# Designing an antibody Fv against a Nocardiopsis RelE/ParE family toxin

The target is a RelE/ParE family toxin from a type II toxin-antitoxin system of Nocardiopsis; the sequence used may be one domain of it. The site spans several strands and the neighboring helices and loops.

Target sequence: MYKVDFDDVAKEQLRELPEHLRPPLAALMDLLELQPWSGAPYNRARPDANIRVHSLGEESQCSVIYLIVDHLELVEILRIIWVD

Starting Fv: VH: EVQLQESGPSLVKPSQTLSLTCSVTGDSITSNAWSWIRKFPGNKLEYMGYISYRGSTYYHPSLKSRISITRDTSKNQYYLQLNSVTTEDTATYYCASGTLDVWGAGTTVTVSS VL: DIVLTQSPATLSVTPGDSVSLSCRASQSISFHLHWYQQKSHESPRLLIKYTDFLESGIPSRFSGSGSGTDFTLSINSVETEDFGMYFCQQSDTKPYTFGGGTKLEIK

Computed backbone of the complex, before any changes:
Amino acid sequence: MYKVDFDDVAKEQLRELPEHLRPPLAALMDLLELQPWSGAPYNRARPDANIRVHSLGEESQCSVIYLIVDHLELVEILRIIWVD
Amino acid sequence: EVQLQESGPSLVKPSQTLSLTCSVTGDSITSNAWSWIRKFPGNKLEYMGYISYRGSTYYHPSLKSRISITRDTSKNQYYLQLNSVTTEDTATYYCASGTLDVWGAGTTVTVSS
Amino acid sequence: DIVLTQSPATLSVTPGDSVSLSCRASQSISFHLHWYQQKSHESPRLLIKYTDFLESGIPSRFSGSGSGTDFTLSINSVETEDFGMYFCQQSDTKPYTFGGGTKLEIK
């Protein structure tokens, strides 16, 4: 089971995150603790890379970019990017 | 903002134990993994080991018989202990976050008679 | 242990030049290669993680590329604050190892 934490940039983005995206983000954090490799690759040319992406929202208007650090059992949220 | 600072002796005699402290501010010691790295004269860097957020440890195989990395949650500190030092352990010692994105300023330790 | 060989050992340039620093691994490390800068009297500073992901706060003139055994750090239009040592580091296989470094110095 992995610990989910936030990069400093992602923390600033989280402070500005619209309220309607906070419940889906919380659900994603629970998923990542158990299934960190469930996201799509950040770079499609590197499908087995440990930088992954999940989409949130009904129209996938929010992207969460995260890093899996297997040897530390950590997931680090790098970016939370959304379109209003 | 996460900040790390090493402290400890600058001079240690051969066969003694080197003990260093890393003080962490801006994050809880149990919220991350924490590493020790050293830089020898001549710019050679060596990754010494880490303590995970769960408290499990990893040590470089060449150091495994004499290294210990521990932490104290109440002081928000983690520690390096290196037993039976020789002059070959003379280096600048750095503490760093587990992904090596935040480093302390480093502390130079000389092992000499 | 995985050996990381950095070349050249010293690179002398004029500010404004574009440069490339090489790191070669003794066996494949996939994309688990990281780049650090260390200026005189400072601690190492992470520039790029996992081959090509630029660390927060690092200028966009820095970029990384490669895979497998051959990796490159590129600096587009070197600035005076860029002079110093550059190290690569792999996290693919324990024990984790660093390269011997490249010194970027003013010509």
């Amino acid at each position: 089971m992995y610990k989910v934490d936030f990069d400093d940039v992602a923390k600033e983005q989280l402070r500005e995150l619209p309220e309607h995206l906070r419940p889906p983000l919380a659900a994603l954090m629970d998923l990542l603790e158990l299934q960190p490799w469930s996201g799509a690759p950040y770079n499609r040319a590197r499908p087995d890379a440990n930088i992954r992406v999940h989409s949130l929202g009904e129209e996938s208007q929010c992207s969460v970019i995260y890093l899996i650090v297997d040897h530390l059992e950590l997931v680090e949220i790098l970016r939370i990017i959304w379109v209003d | 903002e996460v900040q790390l600072q090493e402290s400890g002796p600058s001079l240690v005699k051969p066969s003694q134990t080197l003990s260093l402290t890393c003080s962490v501010t801006g994050d809880s010691i149990t919220s991350n993994a924490w590493s020790w790295i050293r830089k020898f004269p001549g710019n050679k860097l060596e990754y010494m080991g880490y303590i995970s957020y769960r408290g499990s440890t990893y040590y470089h195989p060449s150091l495994k018989s004499r290294i210990s990395i521990t932490r104290d949650t109440s002081k928000n500190q983690y520690y390096l202990q290196l037993n039976s030092v020789t002059t070959e352990d003379t280096a600048t010692y750095y503490c760093a976050s587990g992904t090596l994105d935040v480093w302390g300023a480093g502390t130079t330790v000389t092992v000499s008679s | 242990d995985i050996v990381l060989t950095q070349s050249p050992a010293t690179l002398s340039v004029t500010p404004g030049d574009s440069v490339s620093l090489s790191c070669r691994a003794s066996q494949s490390i996939s994309f688990h290669l990281h780049w650090y800068q260390q200026k005189s009297h400072e601690s190492p500073r992470l520039l790029i993680k996992y081959t090509d992901f630029l660390e927060s706060g690092i200028p966009s003139r820095f970029s990384g590329s490669g895979s497998g055994t051959d990796f490159t750090l590129s600096i587009n239009s070197v600035e005076t604050e860029d002079f110093g040592m550059y190290f690569c580091q792999q996290s693919d296989t324990k024990p984790y190892t660093f390269g011997g470094g490249t010194k970027l110095e003013i010509k």

All structures and outcomes here reflect computer prediction, and none was measured at the bench. Numbering runs sequentially along each chain and follows no antibody scheme. Each mutant was built on the current lead and compared with it, beginning with the starting Fv, which could not be placed reliably on the target.

## 1. Heavy-chain T99N with light-chain Y50F + Y96W

This mutant was predicted to bind worse. It made CDR-H3 more polar, removed a hydroxyl from CDR-L2 and enlarged a ring in CDR-L3. Neither design had a dependable pose, so contacts offered no explanation.

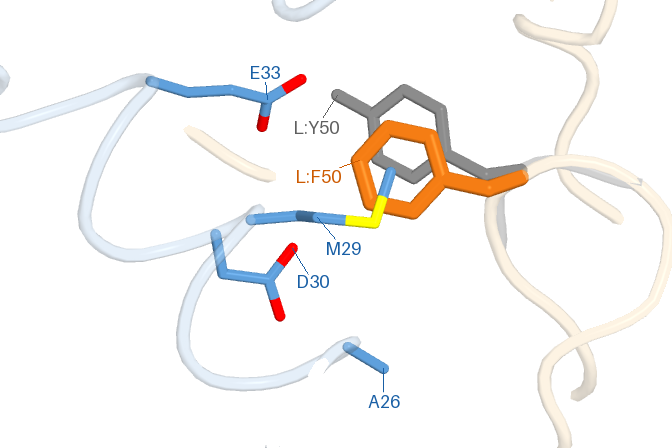
Light-chain Y50F near target Ala26, Met29, Asp30 and Glu33, with the old binder overlaid on the new pose (old side chain gray, new orange, target blue). Each close-up shows one of several predicted models, with close polar atoms joined by dashes; a bond that most other predictions lack is treated as absent in the text.

## 2. Heavy-chain Y50N + G98F with light-chain L54I

Predicted binding was weaker. CDR-H2 lost a ring, CDR-H3 gained one and a CDR-L2 leucine became its isomer, but the Fv's position remained uncertain.

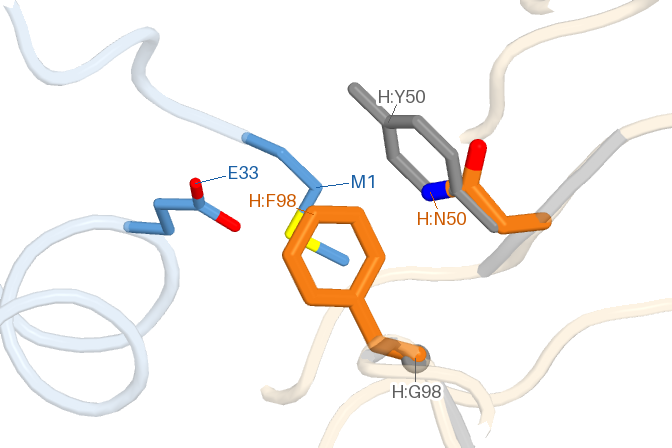
Heavy-chain Y50N + G98F with target Met1 and Glu33, the old binder overlaid on the new pose.

## 3. Heavy-chain S31D + N32M + Y50N

The mutant was predicted to bind worse. An acid and a methionine in CDR-H1, together with the smaller CDR-H2 residue, produced no interface reliable enough to interpret. The starting Fv remained the lead.

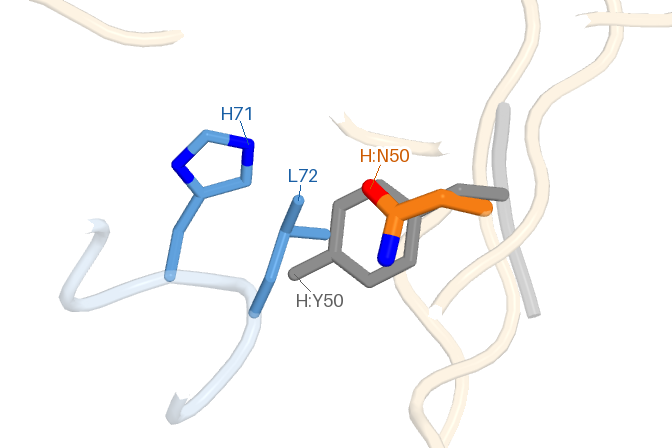
Heavy-chain Y50N with target His71 and Leu72.

## 4. Light-chain S30D + P95S

Predicted binding was stronger, and both mutations were carried forward. The Fv now had a defined pose, in which Asp30 in CDR-L1 lay against target Arg46 and formed a salt bridge, a natural pairing for an acid. Ser95 in CDR-L3 made no consistent target contact, though replacing proline may have freed the loop's backbone. Their contributions could not be separated.

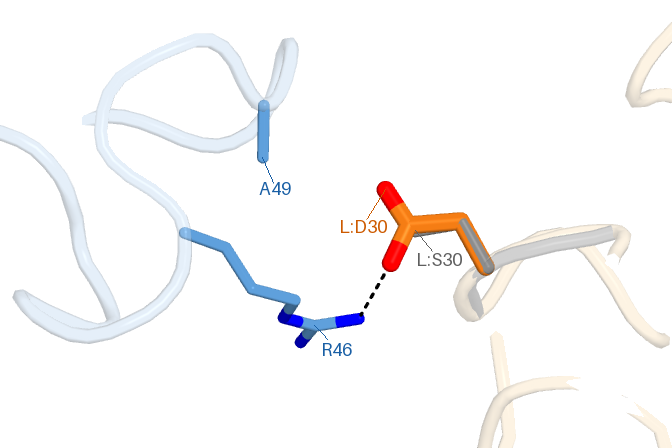
Light-chain S30D with target Arg46 and Ala49, the old binder overlaid on the new pose.

## 5. Heavy-chain Y50Q + Y53S

This pair was predicted to bind much worse. In the current lead's CDR-H2, Tyr50 covered target His71 and Leu72 and hydrogen-bonded to the His71 backbone. Heavy-chain Tyr53 rested on target Lys3 and Glu73 and bonded to the Met1 backbone. The mutant had no settled pose, plausibly because the smaller polar residues could not replace so much ring surface.

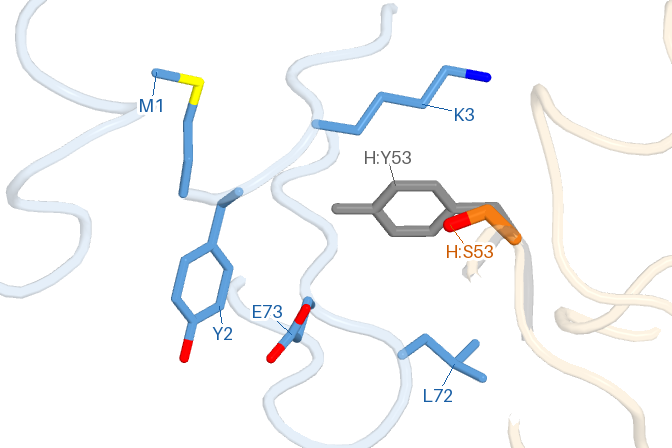
Heavy-chain Y53S with target Met1, Tyr2, Lys3, Leu72 and Glu73, the mutant overlaid on the earlier pose.

## 6. Heavy-chain G98S with light-chain F53I

Predicted binding weakened, and the pose became unreliable. Gly98 in CDR-H3 had only grazed target Leu72, whereas Phe53 in CDR-L2 had nestled among target Tyr42, Ile51, Ile65, Leu78 and Arg79. Isoleucine may have filled that largely hydrophobic patch poorly, but the loss of glycine could also have mattered.

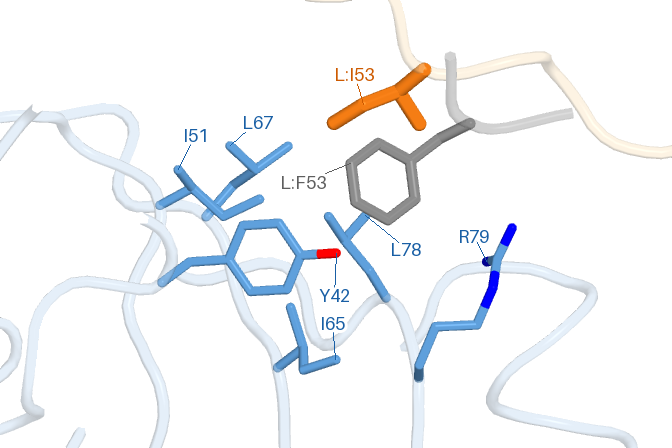
Light-chain F53I with target Tyr42, Ile51, Ile65, Leu67, Leu78 and Arg79.

## 7. Heavy-chain Y53R

The mutant was predicted to bind much better and became the current lead. Like the tyrosine, this CDR-H2 arginine lay along target Lys3, but it hydrogen-bonded to the backbone of Glu73 instead of Met1. Its long stem and guanidinium tip probably suited packing and bonding at once.

The gain came despite losses elsewhere. Heavy-chain Tyr50 and Arg54 gave up their bonds to the target His71 and Met1 backbones, respectively, and light-chain Phe53 lost contact with target Tyr42.

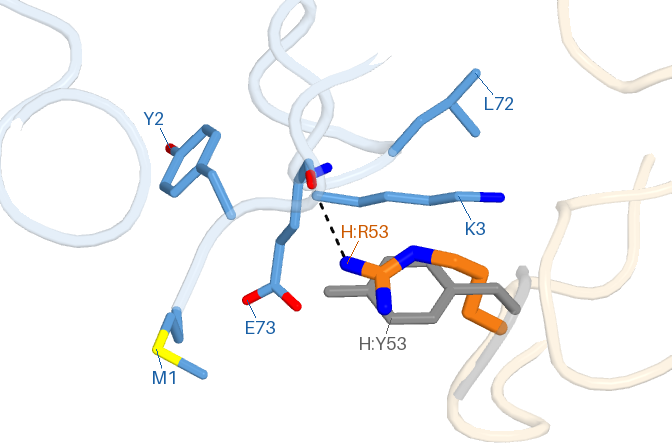
Heavy-chain Y53R with target Met1, Tyr2, Lys3, Leu72 and Glu73.

## 8. Light-chain Y96F

Predicted binding was far weaker. The CDR-L3 ring still touched target His71, but without its hydroxyl it lost the hydrogen bond to that residue. This was the likely cost, and a new contact between light-chain Phe31 and target Asn50 did not offset it.

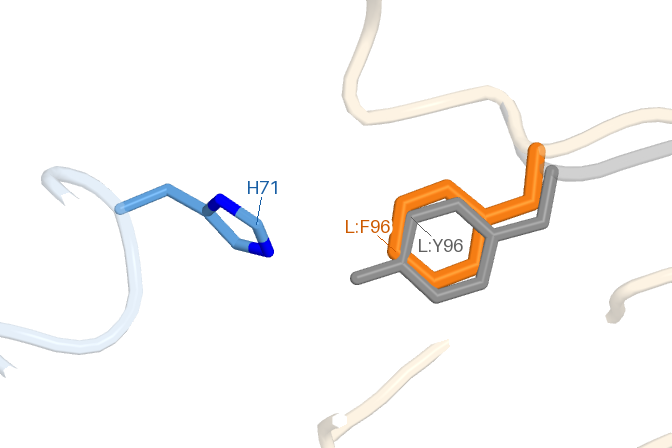
Light-chain Y96F with target His71.

## 9. Heavy-chain R54G

Predicted binding was essentially unchanged, and the current lead stayed. Arg54 in CDR-H2 had leaned on target Glu73 and formed a salt bridge, while glycine made no lasting contact. The bridge apparently added little, as is common for charge pairs that compete with water.

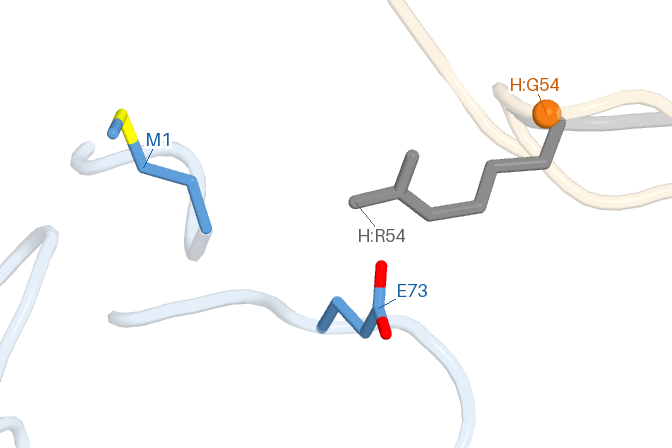
Heavy-chain R54G with target Met1 and Glu73.

## 10. Heavy-chain S31Q + T99L with light-chain E55A

This combination was predicted to bind better and was kept. In CDR-H3, Thr99 had only brushed target Leu72 and Leu74, whereas the larger, nonpolar leucine settled against Val69 and Leu74. In CDR-L2, alanine removed a negative charge near target Asp7 and lightly touched Val9. Gln31 in CDR-H1 retained the serine's backbone hydrogen bond to target Lys3.

Better hydrophobic contact and less repulsion were both plausible causes, though neither was isolated. Light-chain Tyr96 stopped packing against target His71.

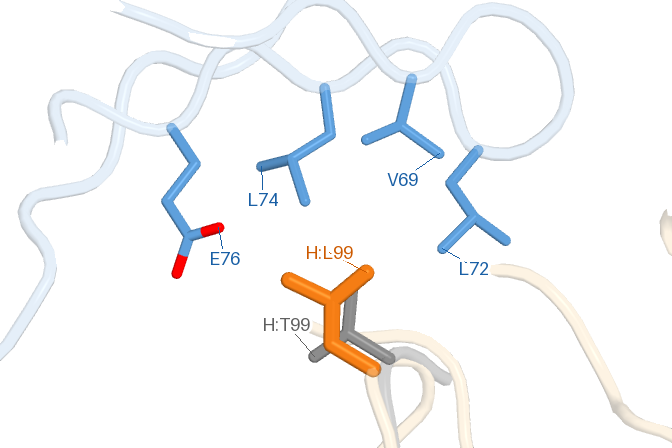
Heavy-chain T99L with target Val69, Leu72, Leu74 and Glu76.

## 11. Heavy-chain Q31S with light-chain S95P

Predicted binding fell sharply, and the pose was no longer dependable. The contacts did not explain this: serine had made the same CDR-H1 backbone bond to target Lys3 earlier, and light-chain Ser95 had no regular target partner. Proline may have constrained CDR-L3 unfavorably, which would also fit mutant 4, but it was never changed alone.

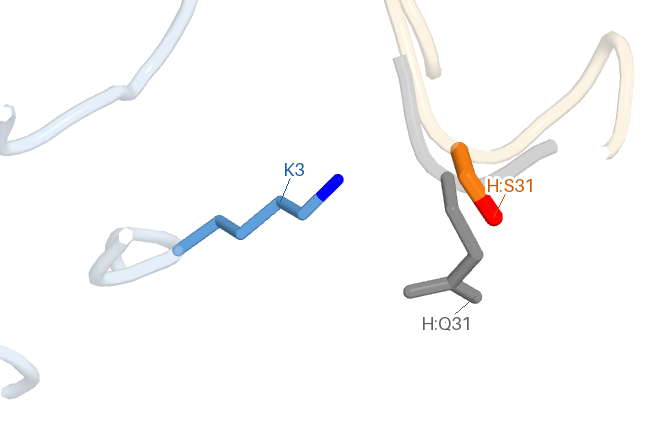
Heavy-chain Q31S with target Lys3.

## 12. Heavy-chain R53K

Lysine here was predicted to bind much worse. It kept the charge but only skimmed target Lys3, Leu72 and Glu73, losing the bond to the Glu73 backbone. Arginine's reach and hydrogen-bonding geometry therefore seemed to matter beyond charge alone.

Light-chain Ser56 also lost its bond to target Glu12. New contacts from heavy-chain Leu99 to target Leu72 and light-chain Phe31 to target Ala49 did not compensate.

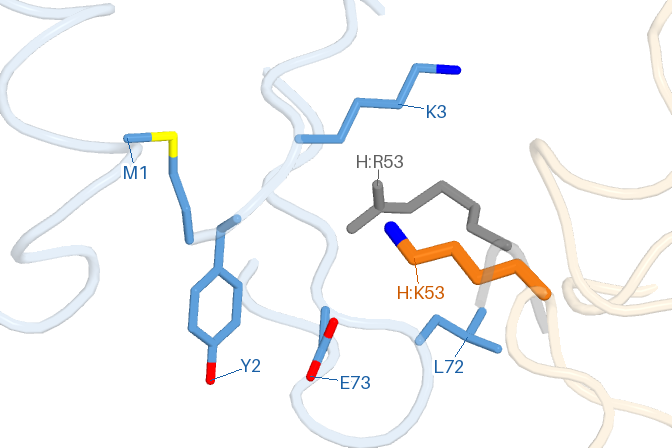
Heavy-chain R53K with target Met1, Tyr2, Lys3, Leu72 and Glu73.

## 13. Light-chain F31Y

Predicted binding was weaker. Phe31 in CDR-L1 had sat on target Ile51 and Leu67, while tyrosine kept Ile51 but exchanged Leu67 for Arg46. The hydroxyl may have steered the ring away from the nonpolar surface. Light-chain His32 gained contact with target Asn50, and light-chain Ser67 bonded to target Arg46, without making up the loss.

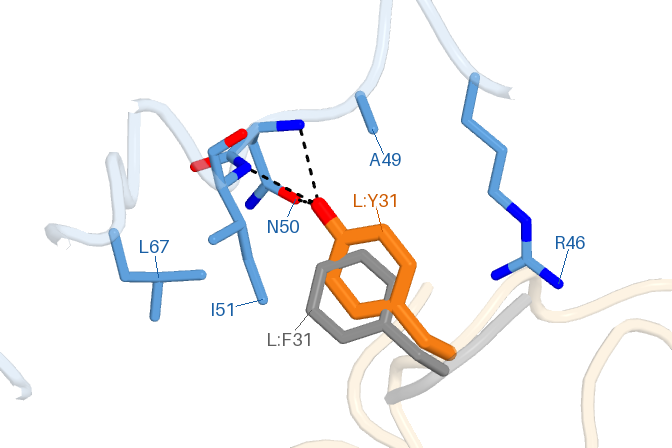
Light-chain F31Y with target Arg46, Ala49, Asn50, Ile51 and Leu67.

## 14. Heavy-chain S52D with light-chain S56Q + T93D

The mutant was predicted to bind better and replaced the current lead. In CDR-L2, Ser56 had touched target Asp8 and hydrogen-bonded to Glu12. The longer glutamine gave up that bond but spanned Asp8 and Val9. Asp52 in CDR-H2 gained only a glancing contact with target Leu72, and CDR-L3 position 93 had no consistent contact before or after. Broader coverage of the helix may have helped, but no mutation could be credited individually.

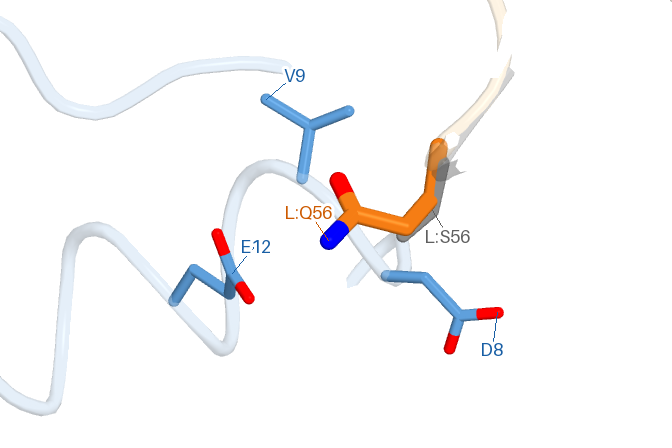
Light-chain S56Q with target Asp8, Val9 and Glu12.

## 15. Heavy-chain R53D + R54K with light-chain F31W

Predicted binding was much weaker, with no trustworthy pose. Heavy-chain Arg53 had lain along target Lys3 and bonded to the Leu72 and Glu73 backbones, a donor role that aspartate's side chain cannot fill. Heavy-chain Arg54 had paired with target Glu73, and light-chain Phe31 had covered target Ile51 and Leu67. Given mutants 9 and 12, R53D was a likelier cause than R54K, though the bulky tryptophan may also have hurt.

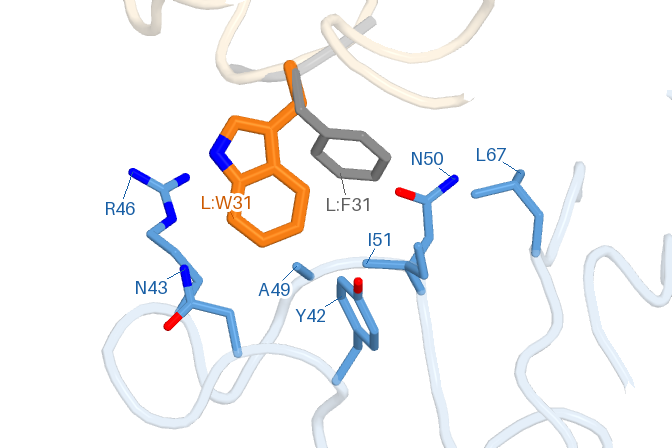
Light-chain F31W with target Tyr42, Asn43, Arg46, Ala49, Asn50, Ile51 and Leu67, the mutant overlaid on the earlier pose.

## 16. Light-chain K94N

This mutant was predicted to bind far worse. Lys94 in CDR-L3 had rested against target His71, which the shorter asparagine scarcely reached, suggesting that side-chain length mattered. Light-chain Tyr96 regained both packing and a hydrogen bond with His71, so that bond alone did not ensure a good outcome.

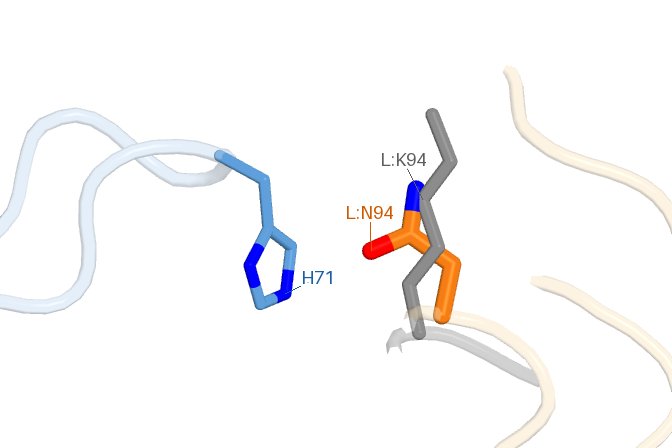
Light-chain K94N with target His71.

## 17. Heavy-chain Y50W with light-chain F53H + L54Y

Predicted binding dropped steeply. Trp50 in CDR-H2 preserved the contacts with target His71 and Leu72. In CDR-L2, however, His53 retained only target Leu78 from phenylalanine's broad patch, and Tyr54 touched target Val9 but lost the backbone bond to Arg79. Disruption of CDR-L2 was the likeliest cause, although no mutation was isolated.

Light-chain Phe31 shifted from target Leu67 to Ala49, and light-chain Gln56 left target Val9. Added bonds from heavy-chain Arg53 to the target Met1 backbone and light-chain Tyr96 to target His71 did not rescue the mutant.

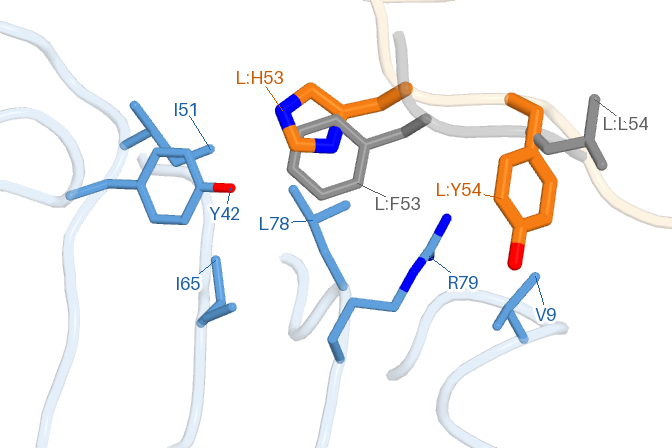
Light-chain F53H + L54Y with target Val9, Tyr42, Ile51, Ile65, Leu78 and Arg79.

## The final design

Mutant 14 was the best overall, with a confidently modelled interface and far stronger predicted binding than the starting Fv. It carried heavy-chain S31Q + S52D + Y53R + T99L and light-chain S30D + E55A + S56Q + T93D + P95S.

Final Fv: VH: EVQLQESGPSLVKPSQTLSLTCSVTGDSITQNAWSWIRKFPGNKLEYMGYIDRRGSTYYHPSLKSRISITRDTSKNQYYLQLNSVTTEDTATYYCASGLLDVWGAGTTVTVSS VL: DIVLTQSPATLSVTPGDSVSLSCRASQSIDFHLHWYQQKSHESPRLLIKYTDFLAQGIPSRFSGSGSGTDFTLSINSVETEDFGMYFCQQSDDKSYTFGGGTKLEIK

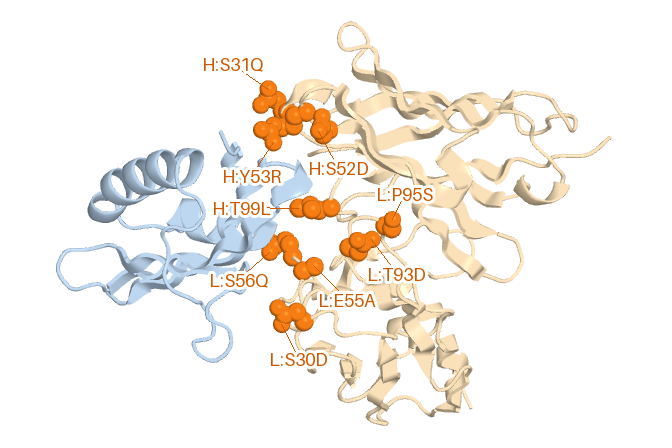
The final complex, with the target pale blue, the binder pale orange and side chains that differ from the start as orange spheres.

## What this target wants

The predictions favor arginine at heavy-chain 53, lying along target Lys3 and bonding to the Leu72 and Glu73 backbones. Around target His71, they favor the long lysine at light-chain 94 and tyrosine at light-chain 96, although the latter's hydrogen bond was absent from the final model. Phenylalanine at light-chain 31 suits target Ile51 and Leu67. Single mutations support each of these choices.

On evidence from combined mutations, the predictions also favor phenylalanine at light-chain 53 for the patch around target Ile65 and Leu78, leucine at heavy-chain 99 for target Val69 and Leu74, and a ring at heavy-chain 50 for target His71 and Leu72. On the light chain, they favor an acid at 30 facing target Arg46, no acid at 55 near target Asp7, glutamine at 56 and serine over proline at 95.

The salt bridge from heavy-chain Arg54 appeared dispensable. Light-chain Lys49 paired with target Asp7 and Glu76, and heavy-chain Asp101 sat close to the like-charged Glu76, but neither binder residue was varied.

The predictions argue against shortening the side chains that reach target Lys3 and His71 from heavy-chain 53 and light-chain 94, or putting polar rings on the hydrophobic patches. Even conservative swaps at the key positions, such as arginine to lysine or the gain or loss of one hydroxyl, weakened predicted binding.